User: The target is the bulb-type lectin domain of LECRK4, a G-type lectin S-receptor-like serine/threonine-protein kinase from Oryza sativa subsp. indica.

Target sequence: QNISLGTSLTTQGPNNAWLSPSGDFAFGFRPIDGNSSFYLLAIWFNKISDKTATWYAKTSEQEPQPIQVPSGSILQFTSTGVLSLRDPTNREVWNPGATGAPYASMLDTGNFVIAAAGGSTISWETF

Starting minibinder: GVRATYSDGSEMKGVVIKDGKISIDASKLDPNKPIVAIATLKNGIKAYRAVQVDKNGIITIYITNIRPPDINIRDASDKEIDTIKIIELKDLR

The two are predicted to dock like this:
Amino acid sequence: QNISLGTSLTTQGPNNAWLSPSGDFAFGFRPIDGNSSFYLLAIWFNKISDKTATWYAKTSEQEPQPIQVPSGSILQFTSTGVLSLRDPTNREVWNPGATGAPYASMLDTGNFVIAAAGGSTISWETF
Amino acid sequence: GVRATYSDGSEMKGVVIKDGKISIDASKLDPNKPIVAIATLKNGIKAYRAVQVDKNGIITIYITNIRPPDINIRDASDKEIDTIKIIELKDLR
């Protein structure tokens, strides 16, 4: 159930989200309603037809704004334990700041977590 | 203040808003079942949040994590939360 180093998600294709073990929640690229060429990085309820989002990434400014990325964007969990969202020009648009993580997980609670180095605690989470 | 209810409409107790968080006494809920908070904003927009009852029987919701799912719907209104309904995930439709 853990997300291994070196895995990635893309906006289009079979690997656009990581599912919780039950399949109830998904973390990944959700098309923006009314503008399907653009995506949120989101958590949603995966077993209802509306795929209602419970979380999505925002900028780190004082007035945070939803991050919207075009088709061709990639979310990478790198070999150095960094989670990085990049647009099609390879510009990093979001990074939660965790480093050295041994794994990440989309949990059945609806929480996406990035493990701290050593693996016993949480470095970053969506809760 | 914020009014919290169970799925049947009965009032939940212990609602405290402090330090950007809403805390609710949910000790009557099964902590092992996935649950959802449905926040209705004063403008009528709903936001949905997965939540968990902690070891003390408390649900905590960070106000900054109450995010309308459709970003094109009305961020111009007052984002204060009017009510919160807590339901089991299986009942969400």
């Amino acid at each position: 159930q853990n997300i291994s180093l070196g895995t990635s998600l893309t906006t289009q294709g079979p690997n656009n989200a990581w599912l919780s073990p039950s399949g109830d929640f998904a973390f990944g690229f959700r098309p923006i309603d009314g503008n399907s060429s653009f995506y949120l990085l989101a958590i949603w309820f995966n077993k209802i037809s509306d795929k209602t989002a419970t979380w999505y990434a925002k900028t780190s400014e004082q007035e945070p704004q939803p991050i919207q990325v075009p088709s061709g964007s990639i979310l990478q969990f790198t070999s150095t334990g960094v989670l990085s969202l990049r647009d099609p020009t390879n510009r990093e648009v979001w990074n939660p700041g965790a480093t050295g993580a041994p794994y990440a997980s989309m949990l059945d609670t609806g929480n996406f977590v990035i493990a701290a180095a050593g693996g016993s605690t949480i470095s970053w989470e969506t809760f | 203040g914020v009014r919290a209810t169970y799925s049947d409409g009965s009032e939940m107790k212990g609602v405290v808003i402090k330090d950007g968080k809403i805390s609710i006494d949910a000790s009557k809920l099964d902590p092992n079942k996935p649950i959802v908070a449905i926040a209705t904003l004063k403008n009528g927009i709903k936001a949905y949040r997965a939540v968990q009852v902690d070891k003390n029987g408390i649900i905590t919701i960070y106000i900054t994590n109450i995010r309308p799912p459709d970003i094109n719907i009305r961020d111009a209104s007052d984002k204060e939360i009017d009510t919160i309904k807590i339901i089991e995930l299986k009942d969400l439709r």

Every structure and binding outcome discussed here is a computational prediction, not a measurement.

What do the binder mutations Y48K, N65D, D78G and L92P do?

Expert: They cause a large predicted loss, so the start remains the current lead. Binder Tyr48 and Leu92 originally both touch target Phe45, and lysine and proline may suit that hydrophobic spot poorly. No reliable pose emerges to check this.

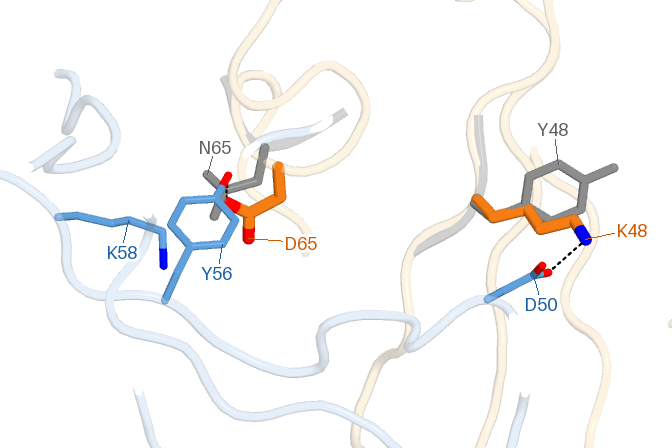
N65D and Y48K near target Asp50, Tyr56 and Lys58, with the old binder overlaid on the new pose (old side chains gray, new orange, target residues blue). Here and below, any dashes link polar atoms that lie close in one sampled model; the description keeps to bonds found in a majority of the models.

User: What about Y48L, G57D and R67I?

Expert: The predicted loss is large. On a binder strand, Leu48 keeps target Phe45 but loses Thr52. In a binder loop, Ile67 packs along target Ala53 to Tyr56, without arginine's hydrogen bond to the Tyr56 backbone. The pose shifts, and no single mutation can be blamed.

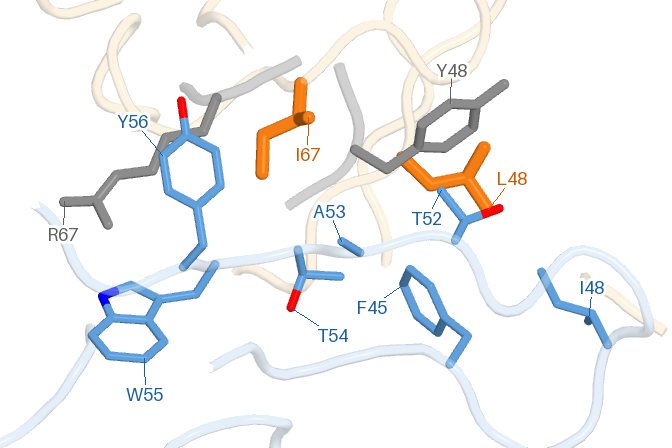
R67I and Y48L with target Phe45, Thr52 and Tyr56.

User: And V36W, R49I, R67Y and P68V?

Expert: This design also shows a large predicted loss. Binder positions 49 and 68 lose their hydrogen bonds to the target. Binder Trp36 meets the target around Phe25 and Phe127, whereas valine touched Phe45, so its bulk may encourage the different pose.

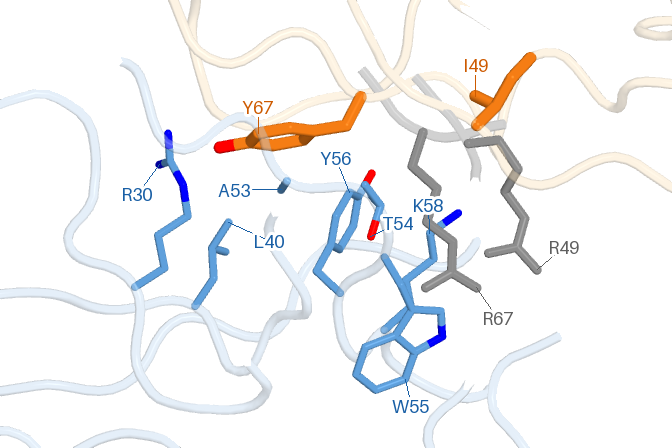
R67Y and R49I with target Leu40, Ala53 and Tyr56.

User: How do P68V, I71M and L92E fare?

Expert: They bring a large predicted loss, with no dependable pose. In the current lead, binder Leu92 rests on target Phe45 and Ile48, where a charged glutamate could be costly, though the other loop mutations may contribute.

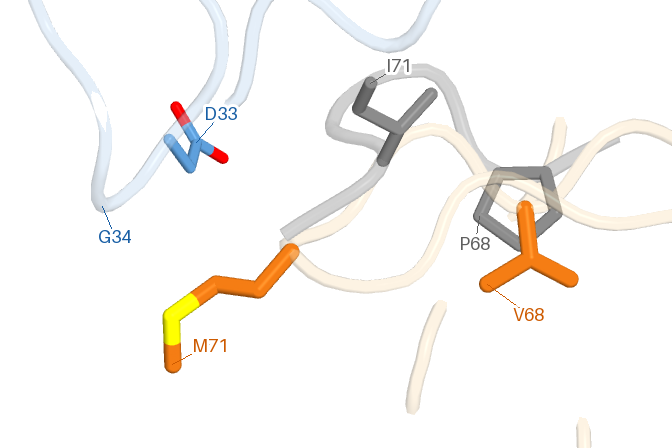
I71M and P68V near target Asp33 and Gly34, with the old binder overlaid.

User: What happens with V16T, R67V and I71P?

Expert: A large loss is predicted. Binder Ile71 originally nestles among target residues including Ile32, Leu40 and Tyr56, while binder Val16 makes no lasting contact. The new design cannot be placed with confidence, leaving the cause open.

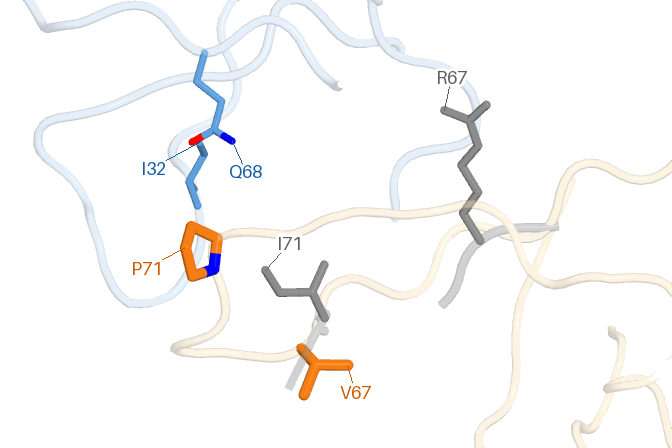
I71P and R67V near target Ile32 and Gln68, with the old binder overlaid.

User: What about N65S, P68Y and I71T?

Expert: The result is a predicted loss. Binder positions 68 and 71 lose their steady contacts, and binder Arg67 no longer hydrogen-bonds to target Tyr56. That suggests a loosened loop, despite some new contacts elsewhere.

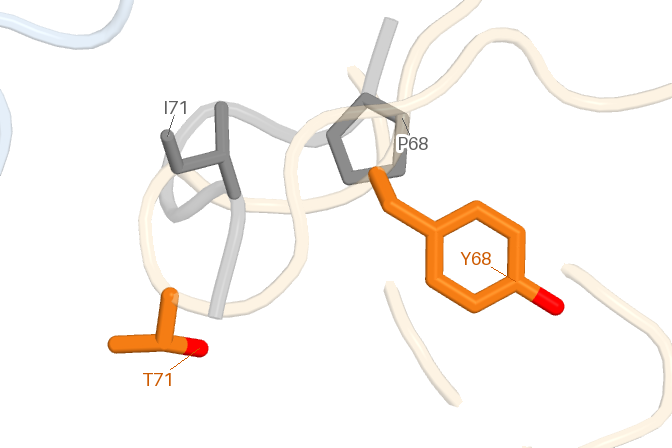
I71T and P68Y with the old binder overlaid and no target residue close enough to draw.

User: And Q52K, N56D, R67I and K90E?

Expert: Probably a predicted loss. Binder Lys52 retains target Phe127 but gives up Thr109, and binder Ile67 touches only target Tyr56. The pose shifts, costing binder Pro68 its backbone hydrogen bond. Neither new acidic residue engages the target steadily.

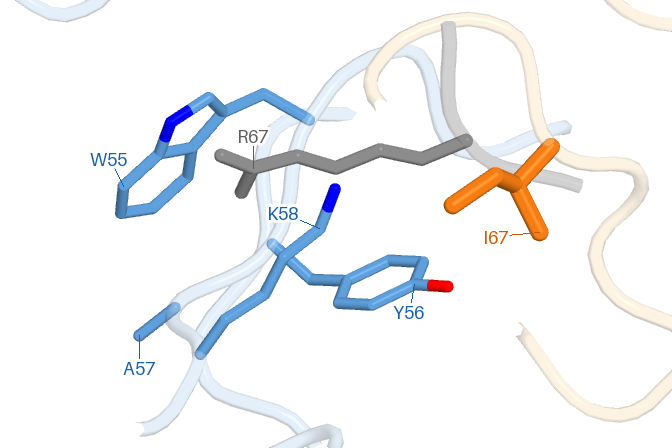
R67I beside target Trp55, Tyr56 and Lys58.

User: How does a design with K28G, T64S and R67F compare?

Expert: Predicted binding is essentially unchanged, and the current lead stays. Binder Phe67 lies against target Tyr56, Lys58 and Pro64. Removing arginine's positive charge near that lysine may offset the loss of its hydrogen bond.

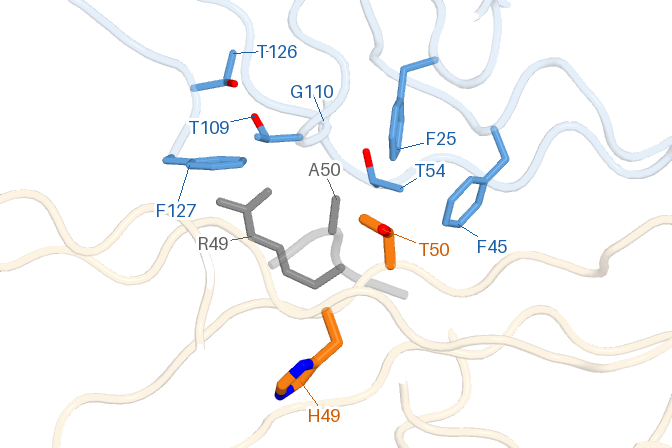
R67F and T64S with target Tyr56, Lys58 and Pro64.

User: What do V36E, R49H, A50T and Q52G do?

Expert: They produce a large predicted loss and no trustworthy pose. The original binder residues cover target Phe25, Phe45 and Phe127. A charge at binder position 36, or a branched side chain at 50, plausibly fits that aromatic surface badly.

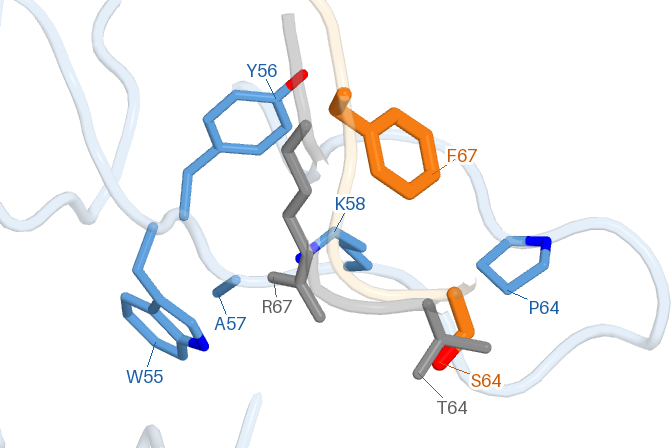
A50T and R49H with target Phe25, Gly110 and Phe127.

User: What about R49I, R67V and I71V?

Expert: Here too the predicted loss is large. Both binder arginines originally hydrogen-bond to the target backbone, at Thr126 and Tyr56, which aliphatic side chains cannot do. With the new pose uncertain, the contacts cannot establish whether that matters.

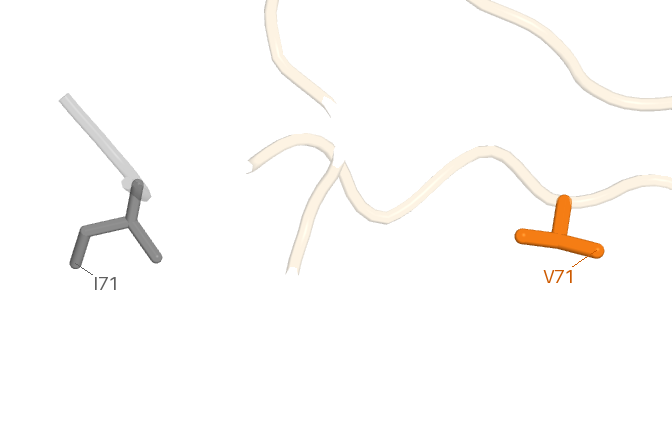
I71V with the old binder overlaid and no target residue near enough to draw.

User: And R67I, P68S and I71F?

Expert: There is no appreciable predicted change, so these are not kept. Binder positions 68 and 71 disengage, but binder Ile67 lines target Ala53 to Tyr56. Binder Ile73 takes over target Ile32, Leu40 and Tyr56, apparently letting one hydrophobic loop residue stand in for another.

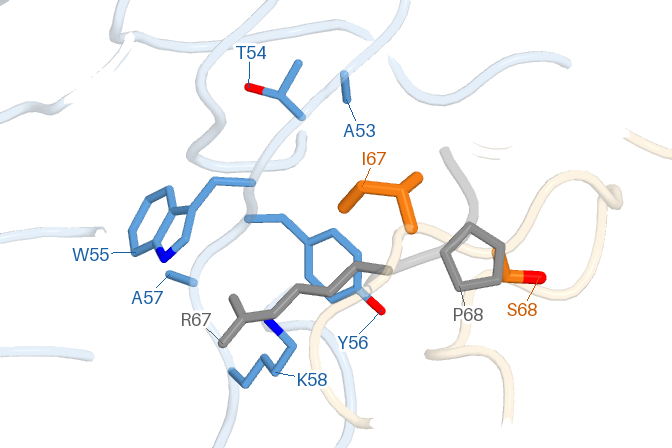
R67I and P68S along target Ala53 to Lys58.

User: What follows from I35Y, R49S and A50I?

Expert: A large predicted loss follows, without a convincing pose. Binder Ala50 sits against target Phe25 and Gly110, where isoleucine may be too bulky, although the other strand mutations could also be responsible.

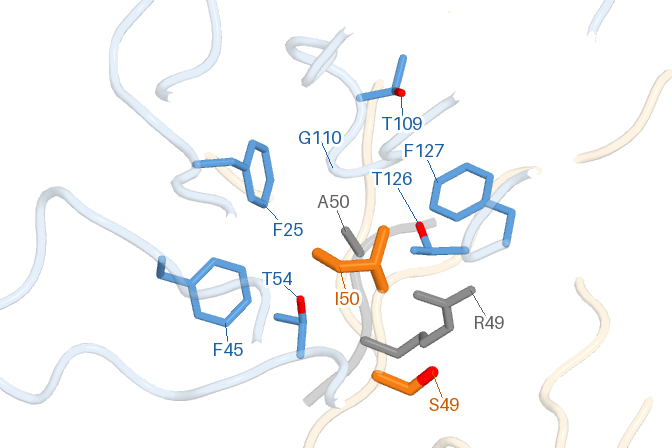
A50I and R49S with target Phe25, Gly110 and Phe127.

User: How do V51A, I71P and R74V fare?

Expert: They give a predicted gain, and this design becomes the current lead. Binder Pro71 gives up isoleucine's packing, binder position 51 still only grazes the target, and 74 has no steady contact. Binder Ala50 picks up target Phe127, but the contacts explain little. Proline might stiffen the loop usefully, though I71P also appears in an earlier large loss.

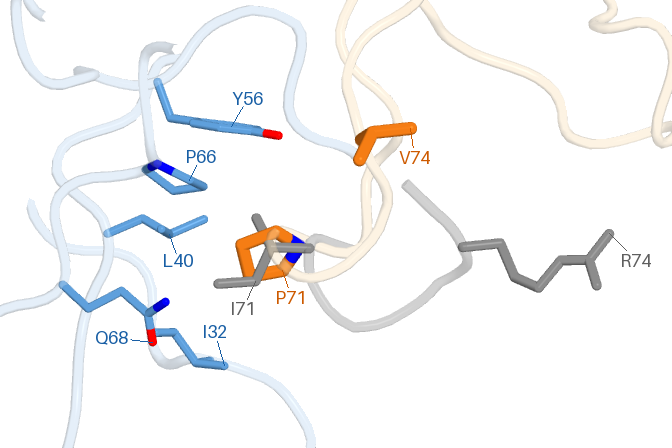
I71P and R74V with target Ile32, Leu40 and Tyr56.

User: What do P34T, R49S and T64S do to that design?

Expert: They lead to a large predicted loss and are dropped. Binder Thr34 and Ser64 add hydrogen bonds to target Asp108 and Lys58, respectively, while binder position 49 only brushes target Thr54 before and after. Binder Ala50 loses target Gly110, hinting that the strand's fit matters more than the added bonds.

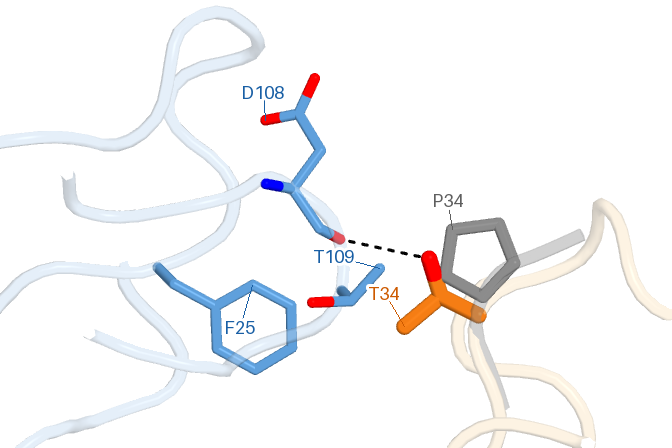
P34T beside target Phe25, Asp108 and Thr109.

User: What about T64S, R67V and R93L?

Expert: A predicted gain makes this the current lead. Both binder arginines had only glancing contact. Now binder Val67 packs against target Thr54, Trp55, Tyr56 and Lys58, and the binder's terminal Leu93 against target Asp24, Phe45 and Ile48. Binder Ser64 just skims the surface. Added nonpolar packing may explain the gain, but R67V also occurs in losing designs, so context seems important.

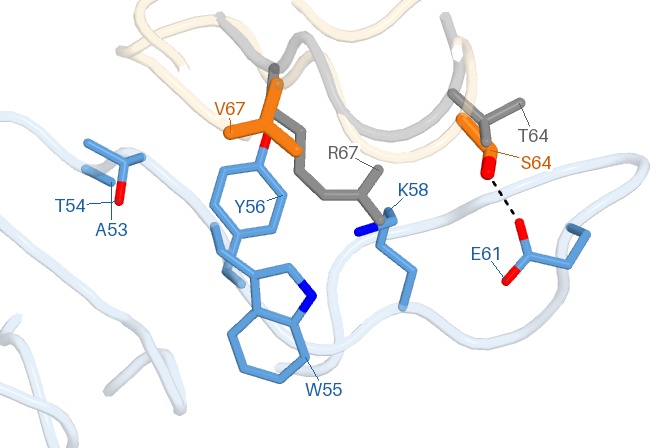
R67V and T64S with target Trp55, Tyr56, Lys58 and Glu61.

User: And R49S, Y62K, D75V and A76T?

Expert: Together they yield a predicted gain and are carried forward. Binder Ser49 loses arginine's hold on target Thr126 and Phe127, but binder Lys62, on another strand, keeps tyrosine's packing on that phenylalanine and adds a hydrogen bond to its backbone. Binder Thr76 and Ser64 reach target Pro64, which binder Val75 brushes, and binder Asn65 hydrogen-bonds to target Lys58. These additions may outweigh the lost contacts, including binder Pro68's backbone bond.

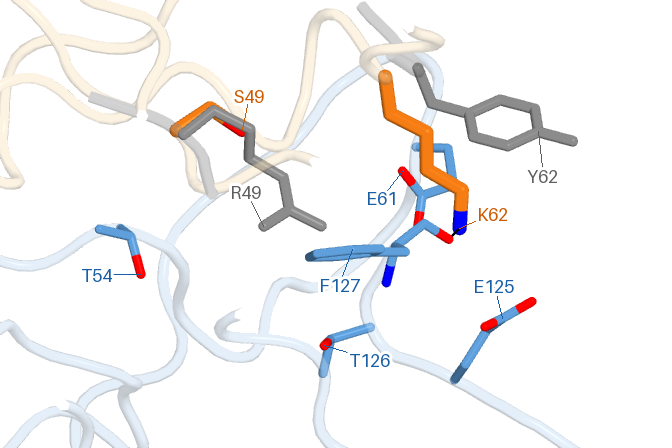
Y62K and R49S with target Thr54, Thr126 and Phe127.

User: Which design is best overall, and what does this target want?

Expert: The current lead is best, with a confidently modelled interface and a large predicted gain over the start. It carries R49S, V51A, Y62K, T64S, R67V, I71P, R74V, D75V, A76T and R93L.

Final sequence: GVRATYSDGSEMKGVVIKDGKISIDASKLDPNKPIVAIATLKNGIKAYSAAQVDKNGIITIKISNIVPPDPNIVVTSDKEIDTIKIIELKDLL

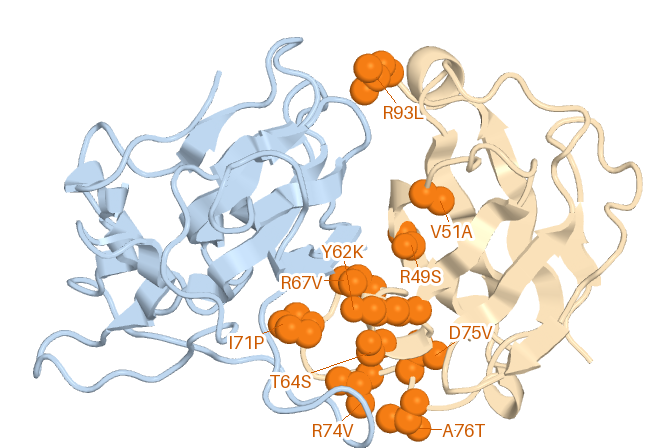
The final complex, with the target pale blue, the binder pale orange and side chains that differ from the start as orange spheres.

The predictions favor hydrophobic cover for the target's phenylalanines: binder Val36, Tyr48, Leu89 and Leu92 on target Phe45, and a small binder Ala50 against target Phe25, Gly110 and Phe127. They also favor a compact nonpolar residue at binder position 67, along target Ala53 to Tyr56. Around these, binder Gln52 and Thr76 add packing, while polar binder Lys62, Ser64 and Asn65 hydrogen-bond to target Phe127, Glu61 and Lys58, respectively.

The predictions lean against charge at binder positions 36, 48 and 92, extra bulk at 36 and 50, and loop mutations that shed packing without replacing it. Because every design changes several residues, each preference is an inference from combinations.